Side-chain replacements in an antibody Fv against a CZB domain

The target was a CZB domain-containing protein from Methylophaga: MQKIILMASTASFLNTVKLDHAVWKNQIYAAIDTENYQFSVNDHTQCRLGEWYYRGAGASEYVALNNFKAIEKPHEQVHVSGKAAIQAAANGDKAETLNMLSAMEHASIQVVSAIDDLLDEYFNQLHRYSK

The starting Fv, numbered sequentially along each chain, was: VH: EVQLQESGPSLVKPSQTLSLTCSVTGDSVDDDNWSWIRKFPGNKLEYMGYIFFRGRTFYHPSLKSRISITRDTSKNQYYLQLNSVTTEDTATYYCASMARNVWGAGTTVTVSS VL: DIVLTQSPATLSVTPGDSVSLSCRASQSVSKYLHWYQQKSHESPRLLIKYISESLSGIPSRFSGSGSGTDFTLSINSVETEDFGMYFCQQRLSFPQTFGGGTKLEIK

Computed backbone of the complex, before any changes:
């Protein structure tokens, strides 16, 4: 029972941070659409997923899981690509803007997939220990 | 099975740099977050910092100006450097993995003239 | 930093006694509260993770309980090998701080 409650709590948090990144991406699109090229966005270490990943329970409890490690690079790429899209738009480079937004969205799919895979891996390990 | 072993000097003079090595066996130093923790003579434990599996480091704020944690993949080791030590840095130093719940045996370092 | 306050600092008991060790956190640590045993000349050994989950090979006389900010390690019928230091640790956020410890000693 404690293991199921801990898993549900972890899943709820990680699903919530997926929503955080949808909001973050909308801020990128809004900055470009309104020509607010001075808009400052956080990097991947400053968001709620980043805090959990580098300084929170992710770092201390889950780093040995293979799918934990898979989160880092696509997560960084979301933030790097989104910022690069704003910069390209500020420079008037429409082709590069679209390229960076596409990279951001592809990386975002990879983050979601890595989070889902991590939850599946965590659940499977809990079932092995309950034997 | 993962095993950790600390090595380094047992005596360091004030103002010098304390340098310790943690030898990792049973896993790659690139596959976990690796920590340094110390225990002072009064049994107080301090979590000094760690190096992330891709090399990013995190340090206790009180040590940030003096501490460096690095690693060497070819030797499967990670390291602690603590600059400008004082007698207050006298402690038993442990390398550890929190996620694997594995600790080294510890090495006692005395800072004294 | 999240401060963990352990009490009492010292427990003097006779083998066979049952004891409870307290750990209080300065703010909620959720379920990320762990307990260690450290005997003389040994490194810390993890006994209990996530408040109440015993590690493999830990005697059943050890149990953990609590929530949020108040946590207890219970030892039912203390044995001679149980004497030593006990520490709580929070792993919710860096730095993953430890309590000041409770010394369990023979009366």
């Amino acid at each position: 029972m404690q293991k199921i409650i801990l898993m549900a709590s972890t899943a709820s948090f990680l699903n919530t941070v997926k929503l955080d990144h949808a909001v973050w991406k909308n801020q990128i699109y809004a900055a470009i659409d309104t020509e607010n090229y001075q808009f400052s966005v956080n990097d991947h270490t400053q968001c709620r997923l980043g805090e959990w990943y580098y300084r929170g329970a992710g770092a201390s409890e889950y780093v040995a899981l293979n799918n934990f490690k898979a989160i880092e690079k696509p997560h960084e790429q979301v933030h790097v690509s989104g910022k690069a899209a704003i910069q390209a738009a500020a420079n008037g480079d429409k082709a590069e803007t679209l390229n960076m937004l596409s990279a951001m969205e592809h990386a975002s799919i990879q983050v979601v997939s890595a989070i889902d895979d991590l939850l599946d891996e965590y659940f499977n390990q809990l079932h092995r220990y309950s034997k | 099975e993962v095993q950790l072993q600390e090595s380094g000097p047992s005596l360091v003079k004030p103002s010098q740099t304390l340098s310790l090595t943690c030898s990792v066996t049973g896993d790659s130093v690139d596959d976990d977050n690796w920590s340094w923790i110390r225990k002072f003579p009064g049994n107080k434990l301090e979590y000094m910092g760690y190096i992330f599996f891709r090399g990013r480091t995190f340090y206790h704020p009180s040590l940030k100006s003096r501490i460096s944690i690095t690693r060497d993949t070819s030797k499967n080791q990670y390291y602690l450097q603590l600059n400008s030590v004082t007698t207050e840095d006298t402690a038993t130093y442990y390398c550890a993995s929190m996620a694997r719940n594995v600790w080294g045996a510890g090495t006692t370092v005395t800072v004294s003239s | 930093d999240i401060v963990l306050t352990q009490s009492p600092a010292t427990l003097s008991v006779t083998p066979g006694d049952s004891v409870s060790l307290s750990c209080r956190a300065s703010q909620s640590v959720s379920k990320y509260l762990h307990w260690y045993q450290q005997k003389s000349h040994e490194s810390p050994r993890l006994l209990i993770k996530y408040i109440s989950e015993s590690l493999s090979g830990i005697p059943s006389r050890f149990s953990g309980s609590g929530s949020g900010t108040d946590f207890t390690l219970s030892i039912n019928s203390v044995e001679t090998e149980d004497f030593g230091m006990y520490f709580c640790q929070q792993r919710l956020s860096f730095p993953q701080t430890f309590g000041g410890g409770t010394k369990l000693e023979i009366k």

The site was largely helical. The heavy chain met target Y53, Y54, A59, V63 and residues from F68 to K73, while the light chain faced target K3, L6, A57 and E61. Both reached target R55 and S60. All structures and binding effects here were predicted by computation, and none was measured.

1. The first mutant combined heavy R56L/light Y50H. The arginine had rested against target Y54, and the tyrosine had touched target L6 and E61, hydrogen-bonding to the latter. The modelled interface improved, and this became the current lead. Leucine kept the Y54 contact, histidine held E61 but left L6, and heavy D31 gained a salt bridge to target K69. Leucine may suit an aromatic neighbour without needing a charge, but neither replacement could be credited alone.

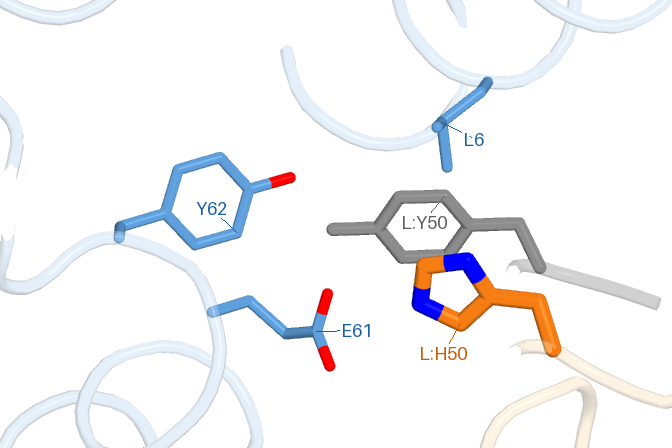
Light Y50H is shown with target L6, E61 and Y62, with the old side chain gray, the new one orange and the target blue. Dashes in these pictures mark polar contacts in a single prediction; the text goes by what most predictions agree on, which may be fewer bonds.

2. Light Y32P replaced a ring in CDR-L1 that lay against target A57 and E61. It was predicted to impair binding. Proline reached only A57, so the loss of a large side chain beside E61 was a likely cause, perhaps compounded by proline's restricted backbone.

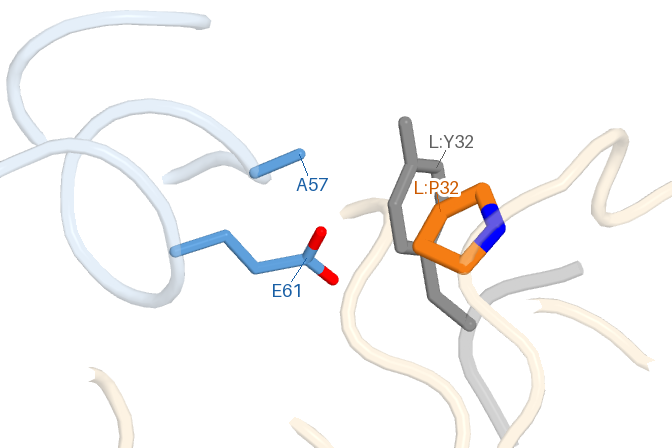
Light Y32P is shown with target A57 and E61.

3. Next door, light K31Y changed a lysine that only grazed target L6. Predicted binding improved, and the mutant took over as the current lead. Tyrosine spread across target Q2, I5 and L6, while light Y32 gained a hydrogen bond to target Y62 and light E53 a salt bridge to target K3. A broad ring probably covered this partly hydrophobic helix face better than a flexible, charged chain.

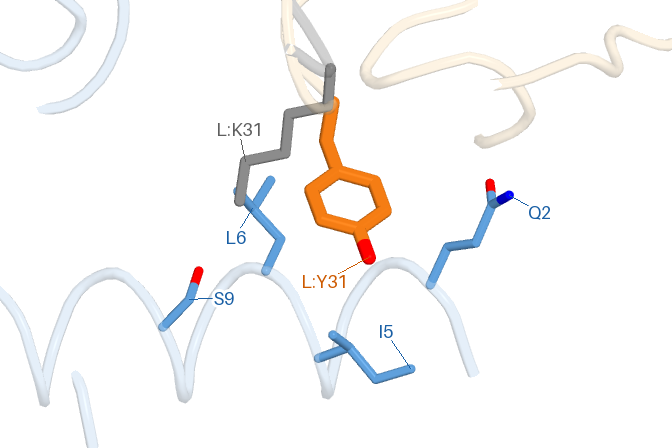
Light K31Y is shown with target Q2, I5, L6 and S9.

4. In heavy F58W/light S52G, the phenylalanine had contacted target Y54 and R55, and the serine had hydrogen-bonded to target Q2. The modelled interface was about as good as before, so the current lead stayed. Tryptophan extended to target T45, whereas glycine gave up the hydrogen bond. A gain and a loss may have cancelled, or both may have mattered little.

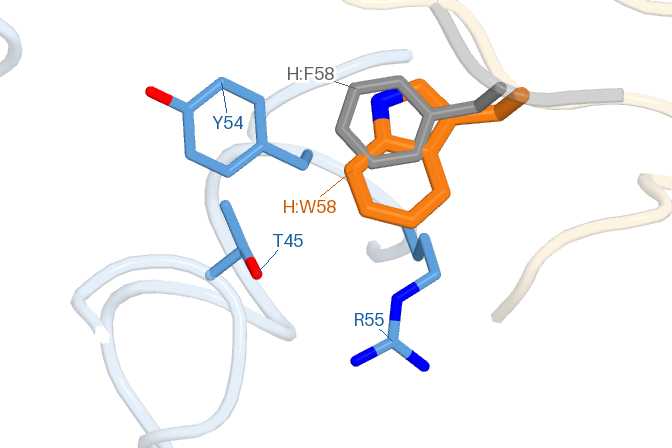
Heavy F58W is shown with target T45, Y54 and R55.

5. Heavy F52I altered a CDR-H2 ring nestled among target Y53, Y54 and A59. The modelled interface deteriorated. Isoleucine retained only Y54, and heavy L56 lost its own contact with that residue. Hydrophobicity alone seemed insufficient: a short, branched chain could not span the same surface as a flat ring.

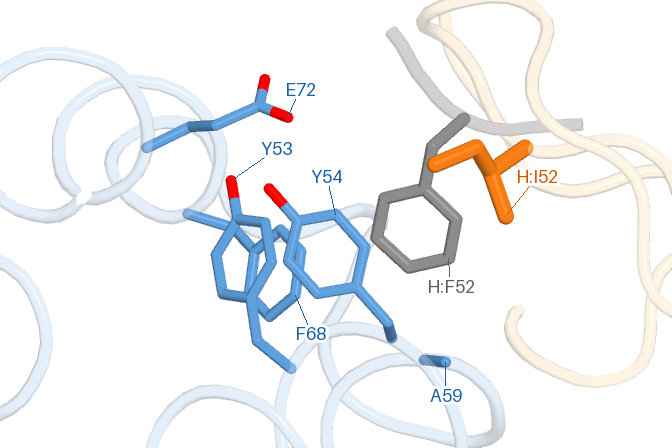
Heavy F52I is shown with target Y53, Y54, A59, F68 and E72.

6. Light F94Q, in CDR-L3, replaced a residue that leaned on target R55 and shared a backbone hydrogen bond with it. The prediction was for impaired binding. Glutamine kept both interactions, so the local contacts did not explain the result. An aromatic face may simply be a better partner for arginine than an amide is.

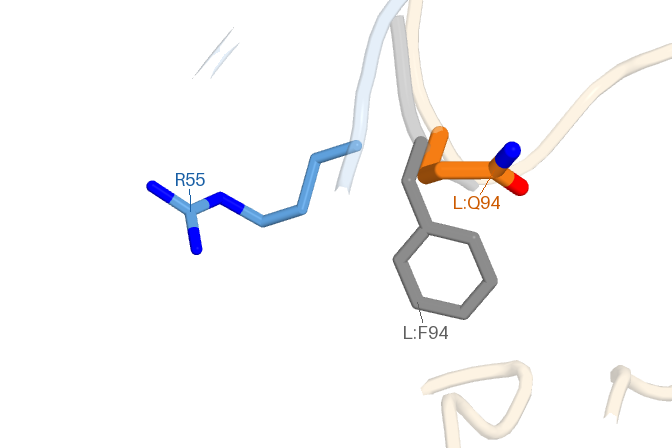
Light F94Q is shown with target R55.

7. Heavy F53Y/light Y31R changed both chains. The phenylalanine had touched target Y53, V63, F68 and K69, and the tyrosine target Q2, I5 and L6. Together the replacements were predicted to impair binding. The new tyrosine hydrogen-bonded to target Y53 but left V63 and F68, while arginine kept only L6. Both sites lost nonpolar contact, and either could have been responsible.

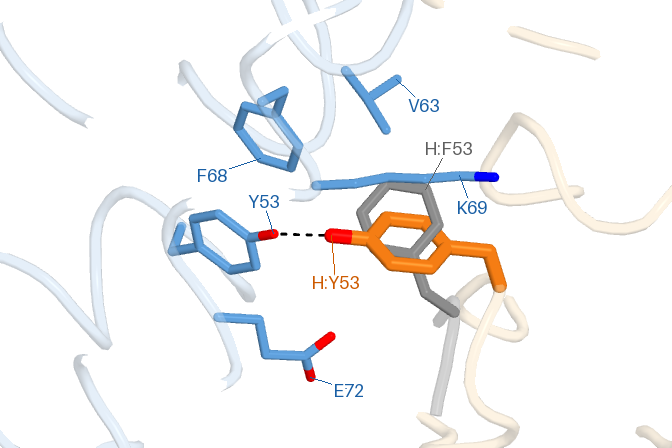
Heavy F53Y is shown with target Y53, V63, F68, K69 and E72.

8. Heavy F52Y added a hydroxyl to the ring among target Y53, Y54 and A59. Predicted binding was essentially unchanged, and the current lead kept its phenylalanine. Tyrosine preserved those contacts and hydrogen-bonded to the backbone of target Y53. Set beside the isoleucine result, this suggested that the ring mattered, while the new bond perhaps only repaid the cost of taking a hydroxyl out of water.

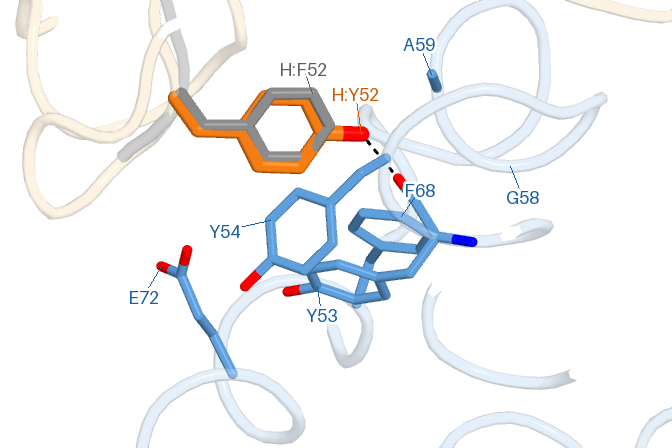
Heavy F52Y is shown with target Y53, Y54, G58, A59, F68 and E72.

9. Heavy M98I exchanged a CDR-H3 methionine that brushed target S60. The modelled interface neither improved nor deteriorated appreciably, and methionine remained. Isoleucine sat more firmly against S60, but light R91 lost a hydrogen bond to that residue's backbone and heavy A99 left target V63, possibly offsetting any gain.

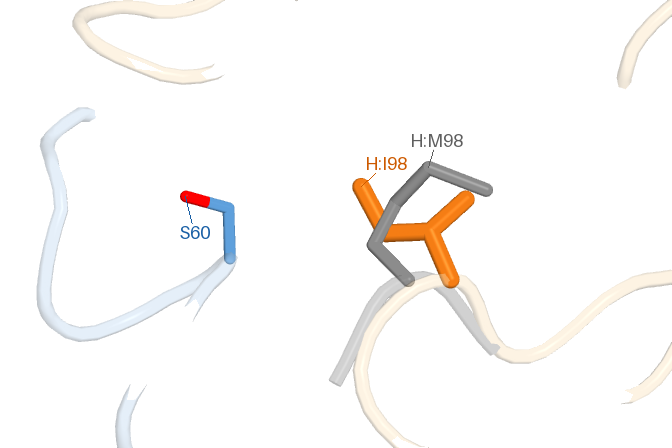
Heavy M98I is shown with target S60.

10. The next mutant was heavy F53Y/light Y32L. The phenylalanine had contacted target Y53, V63, F68 and K69; the tyrosine had covered target L6, A57, E61 and Y62, with a hydrogen bond to Y62. Here the modelled interface deteriorated. Heavy Y53 kept most of the old contacts and hydrogen-bonded to target Y53 and E72, but leucine, like proline earlier, reached only A57. That pointed toward the missing light-chain ring, although F53Y was never tested alone.

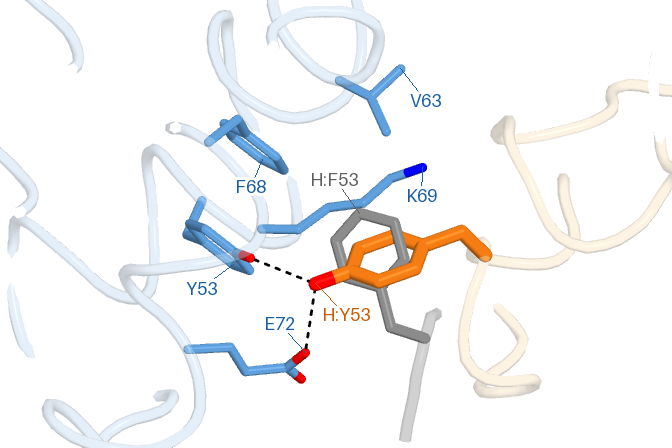
Heavy F53Y is shown with target Y53, V63, F68, K69 and E72.

11. Heavy N33I replaced a CDR-H1 asparagine that hydrogen-bonded to the backbone of target A59. This was predicted to improve binding and became the current lead. Isoleucine settled against target A59 and V63, while heavy M98 gained contact with V63 and heavy A99 with target A64. A snug hydrophobic cluster apparently outweighed both the asparagine's bond and the one light Y32 lost with target Y62.

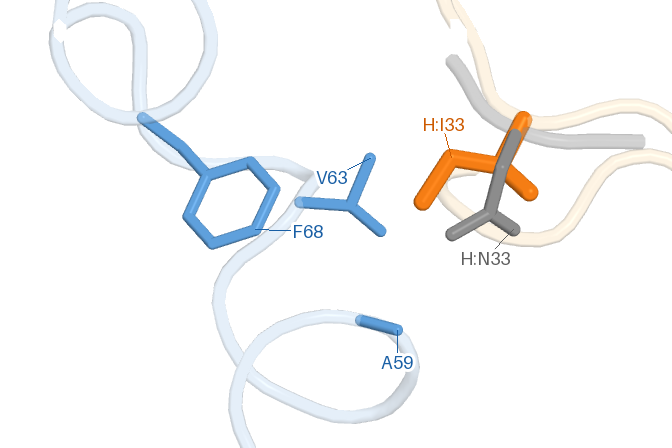
Heavy N33I is shown with target A59, V63 and F68.

12. Light R91Q removed the charge from a CDR-L3 residue that touched target S60 and made a backbone hydrogen bond to it. The change made little difference to predicted binding and was not retained. Glutamine preserved both interactions, which suggested that they did not depend on arginine's charged tip.

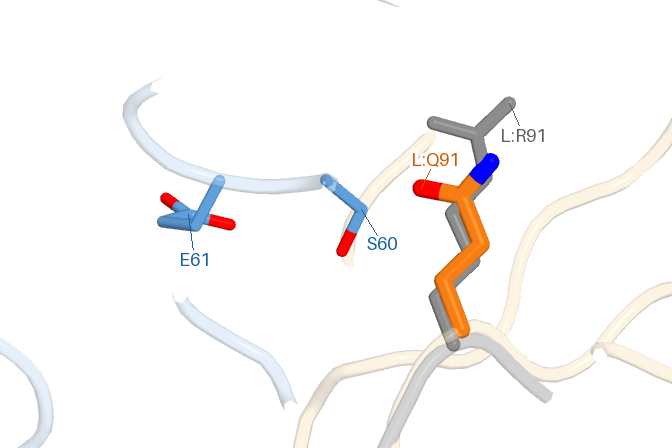
Light R91Q is shown with target S60 and E61.

13. Heavy F52I was tried again, now alongside heavy I33, with the ring still contacting target Y53, Y54 and A59. The modelled interface deteriorated sharply. Isoleucine again held only Y54, and heavy M98 lost target V63. The ring may have supported the neighbouring hydrophobic cluster, though the contacts did not fully explain the larger penalty.

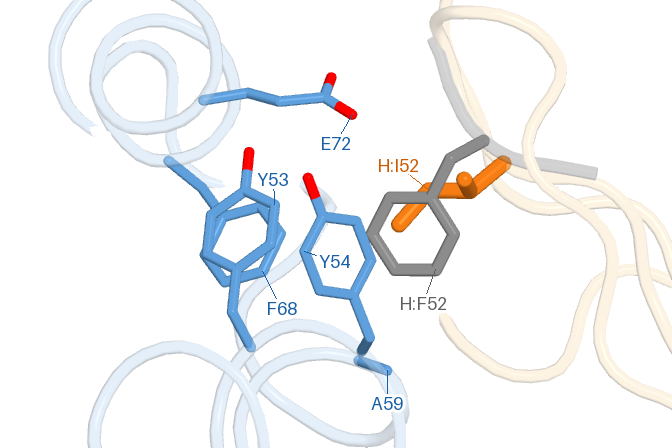
Heavy F52I is shown with target Y53, Y54, A59, F68 and E72.

14. Light L92Y changed a residue whose backbone hydrogen-bonded to that of target A57. Predicted binding held about level, leaving the current lead in place. Tyrosine only skimmed target R55, G56 and A57, and the bond was no longer evident. The larger side chain seemingly found no surface to settle on.

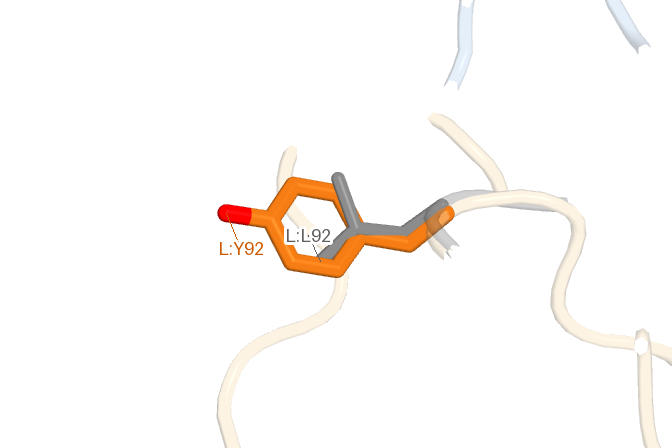
Light L92Y is shown with no target residue close enough to be drawn.

15. Heavy A99M lengthened a CDR-H3 side chain beside target V63 and A64. The modelled interface was comparable, and alanine was kept. Methionine touched the same residues, and light Y32 regained its bond to target Y62. There appeared to be room for extra length, but little reward for it.

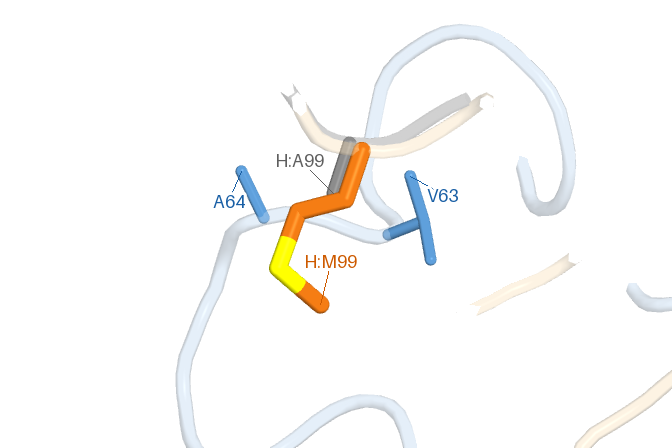
Heavy A99M is shown with target V63 and A64.

16. Heavy Y50L replaced a CDR-H2 tyrosine that hydrogen-bonded to the backbone of target Y54. No clear change in binding was predicted, and the current lead stood. Leucine made no lasting contact with the target, while heavy M98 picked up target A59. Either the bond contributed little or the new packing compensated.

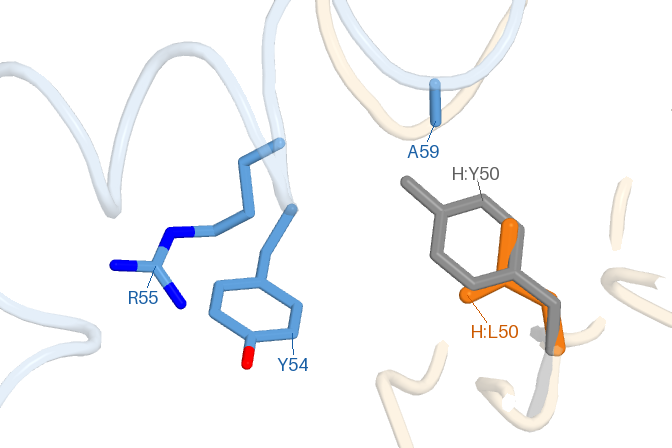
Heavy Y50L is shown with target Y54, R55 and A59.

17. In light E53F/L92N, the glutamate had formed a salt bridge with target K3, and the leucine a backbone hydrogen bond with target A57. The modelled interface remained much the same, and neither replacement was carried forward. Phenylalanine lay against K3 without the charge pairing, and asparagine only grazed target R55, G56 and A57. Neither polar link seemed essential, although the separate effects were unresolved.

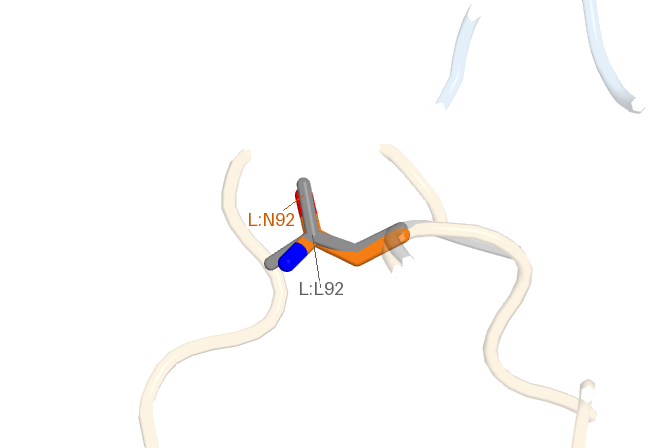
Light L92N is shown with no target residue close enough to be drawn.

The best design overall was mutant 11, carrying heavy N33I/R56L and light K31Y/Y50H. Its interface was modelled with confidence, and it was predicted to bind far better than the starting Fv: VH: EVQLQESGPSLVKPSQTLSLTCSVTGDSVDDDIWSWIRKFPGNKLEYMGYIFFRGLTFYHPSLKSRISITRDTSKNQYYLQLNSVTTEDTATYYCASMARNVWGAGTTVTVSS VL: DIVLTQSPATLSVTPGDSVSLSCRASQSVSYYLHWYQQKSHESPRLLIKHISESLSGIPSRFSGSGSGTDFTLSINSVETEDFGMYFCQQRLSFPQTFGGGTKLEIK

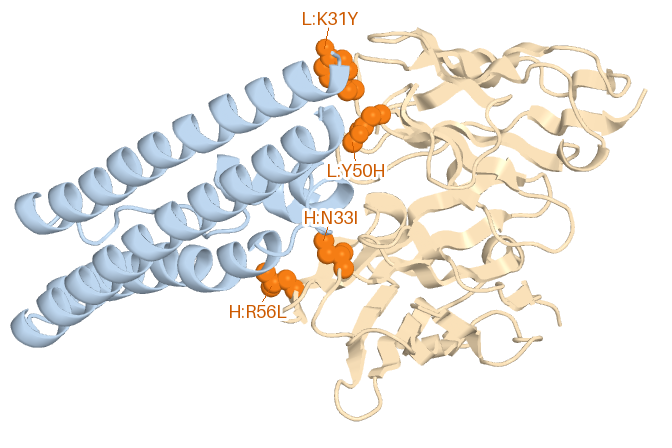
The final complex is shown with the target pale blue, the binder pale orange and the side chains that differ from the start as orange spheres.

For this target, the predictions favored well-fitted rings and nonpolar packing. The best-supported choices were phenylalanine or tyrosine at heavy 52 against target Y53, Y54 and A59, isoleucine at heavy 33 against target A59 and V63, and tyrosine at light 31 over target Q2 and L6. They also favored keeping light Y32 across target A57 and E61, and light F94 against target R55. Heavy F53 covered target V63, F68 and K69, while heavy L56 and light H50 were supported only as a pair.

Heavy 50, 98 and 99 and light 91 and 92 tolerated the replacements tried, and extra bulk or an added hydrogen bond did not by itself improve predicted binding. The changes to avoid were those that traded a ring at heavy 52, light 32 or light 94 for a smaller or non-aromatic side chain.